Q: The target is bacterial aminoacyl carrier protein 1: MTPETRITAVVVRQLKERSITRAIGPGDDLREAGLSSMDMLNLVLAIEAEFDLTIPESGITPANFRCIAAISDLVGALLERT

The starting antibody Fv, numbered sequentially along each chain, is: VH: QVQLQESGPGLVKPSETLSLTCTVSGGSISSSGYLWGWIRQPPGKGLEWIGSIYATGNYDYNPSLKSRVTISVDTSKNQFSLKMNSMTAADTAVYYCARIEKIVSPSTGEVRSLSVDYWGQGTLVTVSS VL: QSALTQPPSVSGAPGQRVAISCTGSSAYIGPDSYVHWYQQLPRTAPKLLIYGNSNRPSGVPDRFSGSQSGTSASLVITGLQPEDEADYFCQSTNSSTDDVVFGTGTKVTVL

A: Every structure and outcome here comes from computation, not from measurement.

Q: How does the heavy V104T variant compare with the starting design in affinity?

A: It is predicted to fall far short. V104, in CDR-H3, packs against the target's T8 and makes a backbone-to-backbone hydrogen bond with target I24. Threonine has nearly the same shape but trades a methyl for a hydroxyl, and no reliable pose emerges. The site probably wants a nonpolar side chain. The start remains the working design.

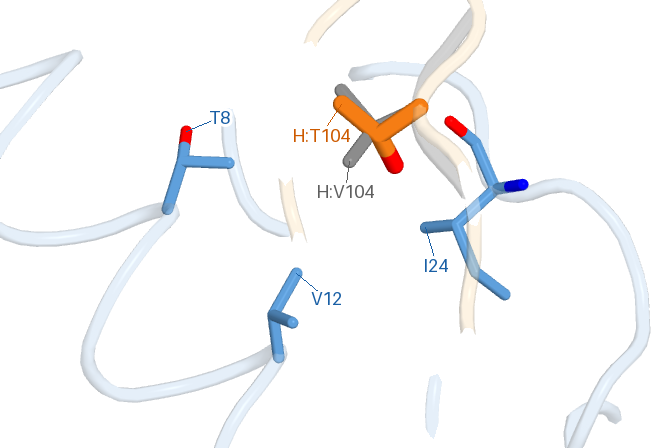
Heavy V104T overlaid on the earlier pose near target T8, V12 and I24, with the old side chain gray, the new one orange and target residues blue. Throughout, dashed lines are the polar contacts of just the one model drawn; a bond that most other predictions lack is treated as absent in the text.

Q: Does heavy S107W favour or disfavour binding?

A: It disfavours binding in the prediction. S107, in CDR-H3, hydrogen bonds through its backbone to target K16. With tryptophan the complex cannot be placed with confidence, perhaps because the rigid indole is too bulky beside that helix. Serine stays.

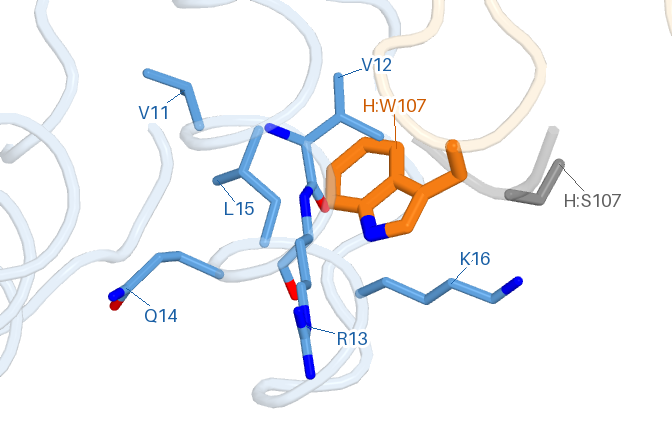
Heavy S107W overlaid on the earlier pose beside target V11 through K16.

Q: What does light N55R do to the interaction?

A: Nothing notable; the modelled interaction holds. N55, in CDR-L2, hydrogen bonds to the backbone of target A23. Arginine instead lies against target R22, bringing like charges together. The new packing may offset the repulsion and the lost bond. The change is not kept.

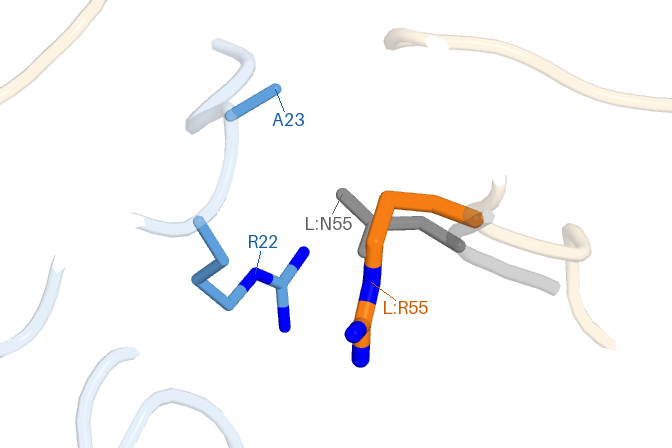
Light N55R with target R22 and A23.

Q: Does the heavy G33S variant outperform the working design?

A: No, it is expected to underperform badly. G33, in CDR-H1, only grazes target E4 and P26, yet serine leaves no dependable pose. There may be no room for a side chain, or the loop may need a backbone shape that glycine allows. Glycine stays.

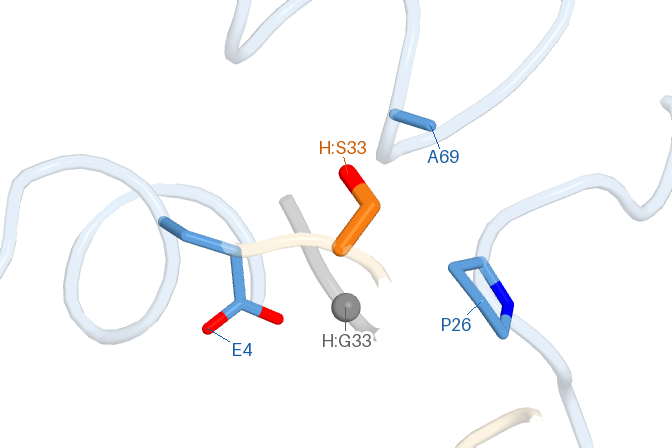
Heavy G33S overlaid on the earlier pose near target E4, P26 and A69.

Q: Would heavy Y34T make a stronger or a weaker candidate?

A: Much weaker, by the prediction. Heavy Y34, in CDR-H1, rests on target P26, and aromatic rings make good partners for proline. Threonine is probably too short to cover that surface, and the binding pose becomes uncertain. Tyrosine is retained.

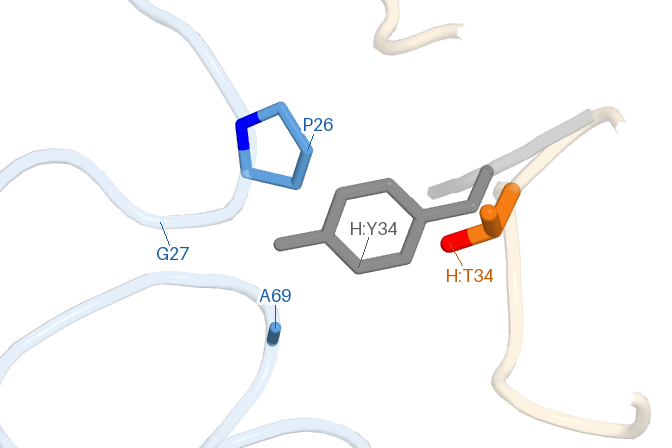
Heavy Y34T overlaid on the earlier pose near target P26, G27 and A69.

Q: How does heavy S32N compare with the working design?

A: Their predicted affinities match closely. S32, in CDR-H1, sits against target E4. Asparagine keeps that contact, reaches target S72 and hydrogen bonds to its backbone. The extra bond brings no clear gain, possibly because water serves these polar groups equally well. The change is set aside.

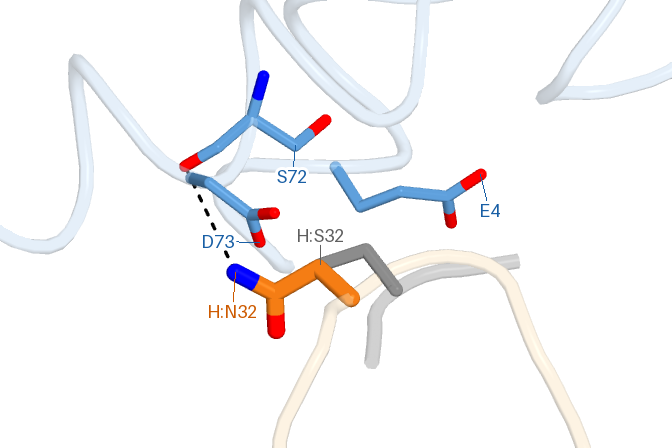
Heavy S32N with target E4, S72 and D73.

Q: Is heavy S107E favourable or unfavourable for binding?

A: It is computed to favour binding. Glutamate keeps the backbone hydrogen bond to target K16 and adds packing against target T21. Unlike tryptophan, it is slender and flexible, which may let it fit. Its negative charge could also suit the nearby lysine, though no salt bridge appears. S107E enters the working design.

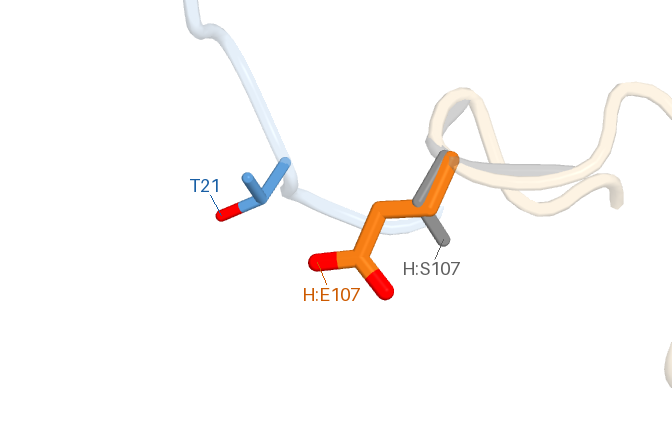
Heavy S107E with target T21.

Q: What effect does heavy V104I have on the interaction?

A: It tightens the predicted interaction. Isoleucine preserves the packing on target T8 and the backbone bond with target I24, while heavy G33 gains a backbone hydrogen bond to target E4. The added carbon plausibly fills the site better, consistent with the poor showing of polar threonine. V104I is carried forward.

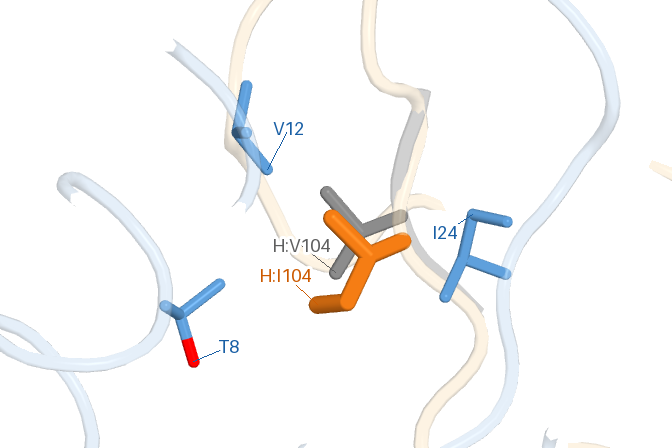
Heavy V104I with target T8, V12 and I24.

Q: Is it fair to say that heavy I103V beats the working design?

A: No, its predicted binding is far weaker. I103, in CDR-H3, brushes target A23, I24 and G25, and the shorter valine brushes only A23 and I24. So small a difference in contacts does not explain so large a drop. The working design keeps isoleucine.

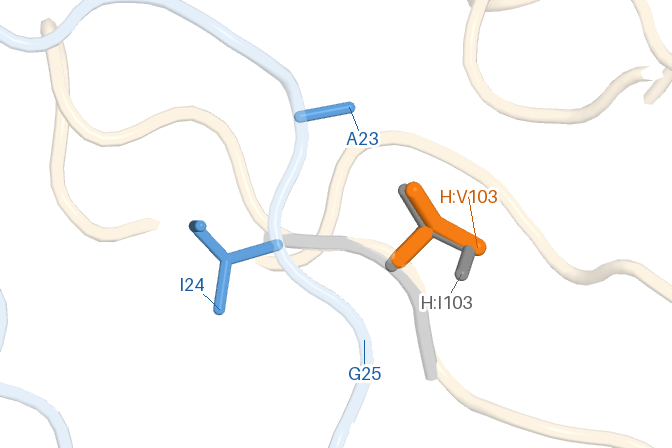
Heavy I103V with target A23, I24 and G25.

Q: Is light Y34Q a stronger or a weaker candidate?

A: It is modelled as much weaker. Light Y34, in CDR-L1, packs against target A23, which glutamine hardly reaches. Heavy P106 also loses its packing on target I24. The broad ring seems to cover the alanine and help seat CDR-H3 in a way a flexible amide cannot. The change is dropped.

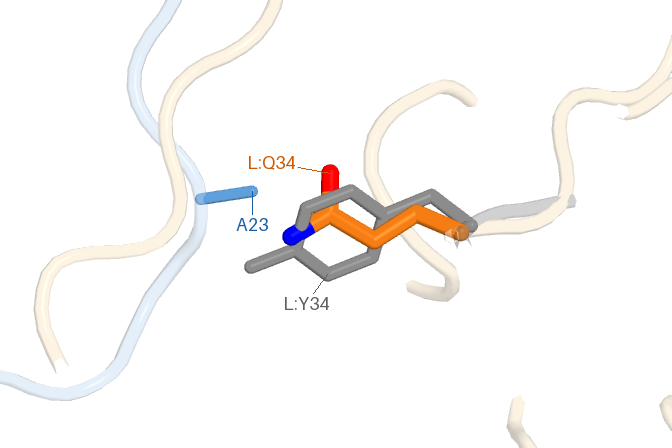
Light Y34Q with target A23.

Q: How does light G52L measure up in affinity?

A: It falls well short in the prediction. G52, in CDR-L2, makes only glancing contact with target A23, and leucine yields no trustworthy pose. The target's loop probably passes too close to admit a large side chain. Glycine remains.

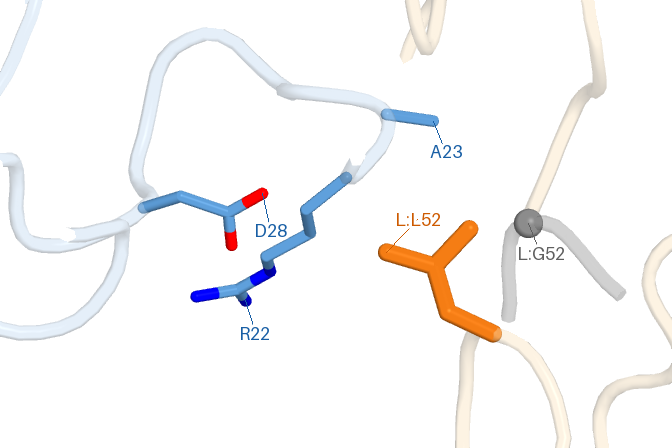
Light G52L with target R22, A23 and D28.

Q: Does heavy S105Y + heavy G109S + light G52Q favour or disfavour binding?

A: The combination strongly disfavours predicted binding. In CDR-H3, S105 has no consistent target contact and G109 skims target T8 and V12, while light G52 lies by target A23. All three changes add bulk, and no convincing pose results. Light G52Q is a suspect, given the leucine result, but the effects cannot be separated. None is kept.

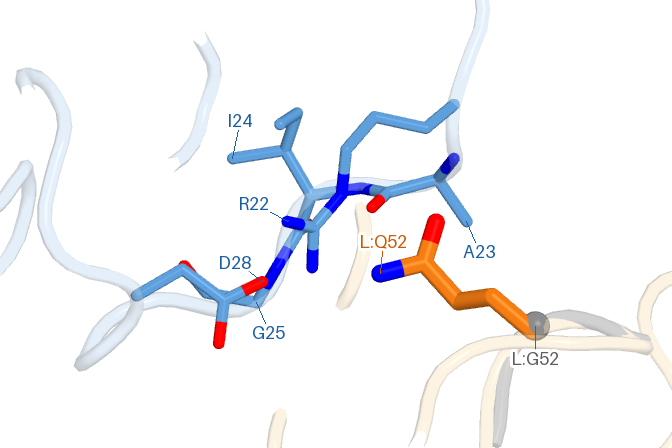
Light G52Q overlaid on the earlier pose near target R22 through G25 and D28.

Q: What does heavy Y59P do to the interaction?

A: Little; the computed interaction holds. Neither tyrosine nor proline at this CDR-H2 position has lasting contact with the target, which likely explains why so drastic a swap is tolerated. The working design is unchanged.

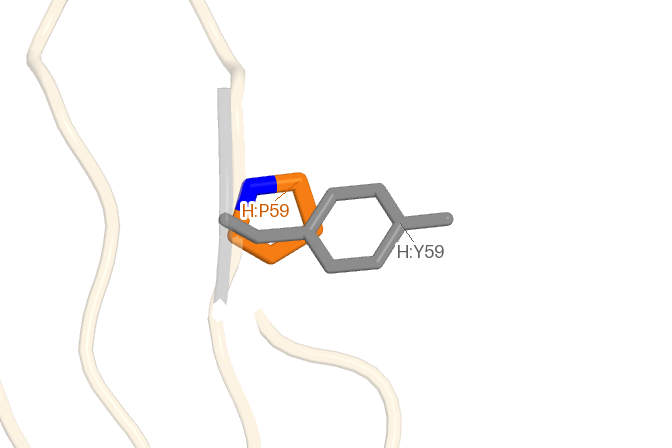
Heavy Y59P, with no target residue near enough to be drawn.

Q: Does light Y34R outperform the working design?

A: No, it is predicted to underperform by a wide margin. Like glutamine, arginine scarcely meets target A23, where tyrosine packs. Heavy P106 again loses target I24, and heavy S32 loses a backbone hydrogen bond to target D73. Length and polarity appear to be no substitute for the ring, so tyrosine stays.

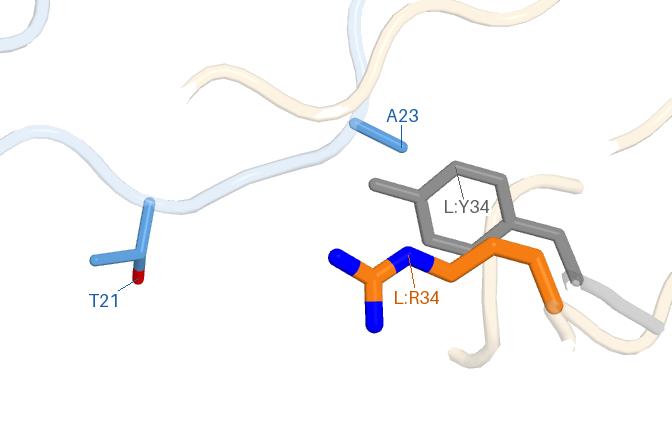
Light Y34R with target T21 and A23.

Q: Would heavy E101I be a stronger or a weaker candidate?

A: Stronger, the prediction suggests. Glutamate and isoleucine at this CDR-H3 position both pack on target P26, but isoleucine offers the proline a nonpolar partner and presumably avoids the cost of shielding a charge from water. The gain comes even though heavy Y34 loses its packing on P26 and heavy S32 its backbone bond to target D73. E101I joins the working design.

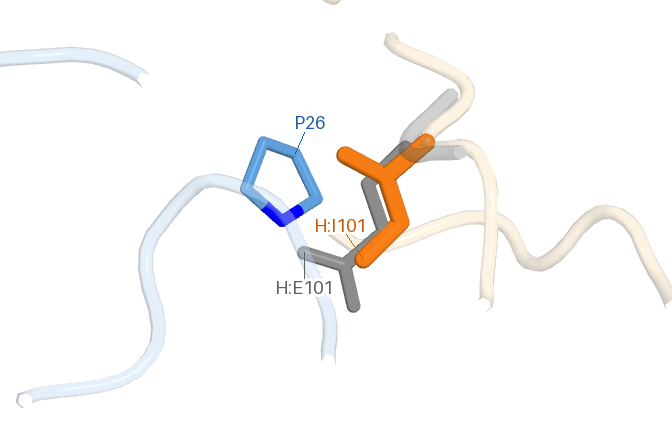
Heavy E101I with target P26.

Q: How does heavy I104N compare with the working design?

A: Its expected affinity is far lower. Asparagine retains the contact with target T8 and the backbone bond with target I24, but its neighbours suffer: heavy P106 loses target L15 and I24, and heavy E107 loses target T21. Together with threonine, this suggests that a hydrophobic side chain at 104 seats the tip of the loop. Isoleucine stays.

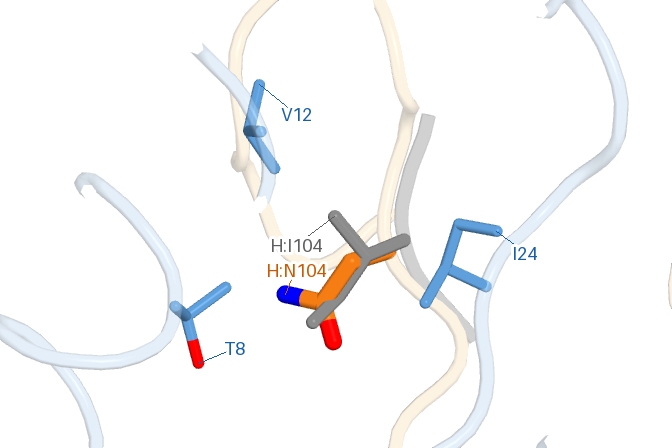
Heavy I104N with target T8, V12 and I24.

Q: Does heavy I101M + I103V + P106V favour or disfavour binding?

A: It favours binding, as modelled. Methionine still packs on target P26, and V103 grazes target A23 and I24 but no longer G25. V106 keeps proline's contacts with target L15, T21 and I24 while giving up R22. Heavy Y34 regains P26 and hydrogen bonds to the backbone of target G27, and heavy S32 recovers its backbone bond to target D73. Heavy E107 loses T21, and light Y51 loses its hydrogen bond to R22.

I103V alone is strongly unfavourable in an earlier design, so either its effect depends on its neighbours or the other changes outweigh it. No single change can take the credit, and all three are carried forward.

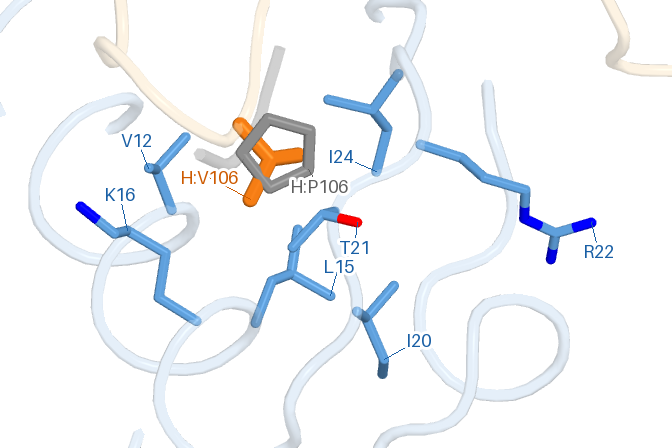
Heavy P106V with target V12, L15, K16, I20, T21, R22 and I24.

Q: Which design is best overall?

A: That last variant, which has a confidently modelled interface and is predicted to bind far better than the start. It carries heavy E101M + I103V + V104I + P106V + S107E, with the light chain unchanged: VH: QVQLQESGPGLVKPSETLSLTCTVSGGSISSSGYLWGWIRQPPGKGLEWIGSIYATGNYDYNPSLKSRVTISVDTSKNQFSLKMNSMTAADTAVYYCARIMKVISVETGEVRSLSVDYWGQGTLVTVSS VL: QSALTQPPSVSGAPGQRVAISCTGSSAYIGPDSYVHWYQQLPRTAPKLLIYGNSNRPSGVPDRFSGSQSGTSASLVITGLQPEDEADYFCQSTNSSTDDVVFGTGTKVTVL

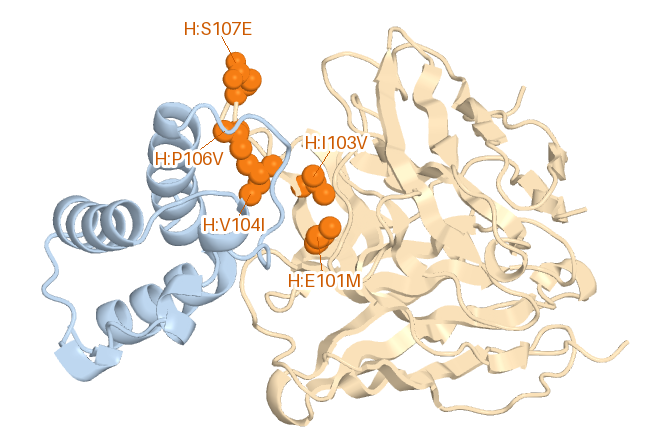
The final complex, with the target pale blue, the binder pale orange and side chains that differ from the start as orange spheres.

Q: What does this target want from a binder?

A: The predictions favour a largely hydrophobic CDR-H3 lying between the target's first helix and the loop after it. Heavy 104 does best as isoleucine, packing on target T8 and I24 and pairing with the I24 backbone. Heavy 101 suits a nonpolar side chain against target P26, and valine at heavy 106 covers target L15, T21 and I24. Around them, heavy K102 forms a salt bridge with target E4, and glutamate is preferred at heavy 107, whose backbone bonds to target K16.

Tyrosines flank this core: heavy Y34 on target P26, light Y34 on target A23, and the framework residue light Y51 packing and hydrogen bonding with target D28. Heavy S32 and light N55 add hydrogen bonds to target D73 and A23, though each tolerates the replacement tried.

The predictions argue against polar residues at heavy 104, tryptophan at heavy 107, shortening heavy I103 on its own, losing either Y34 ring, and replacing the glycines at heavy 33 and light 52.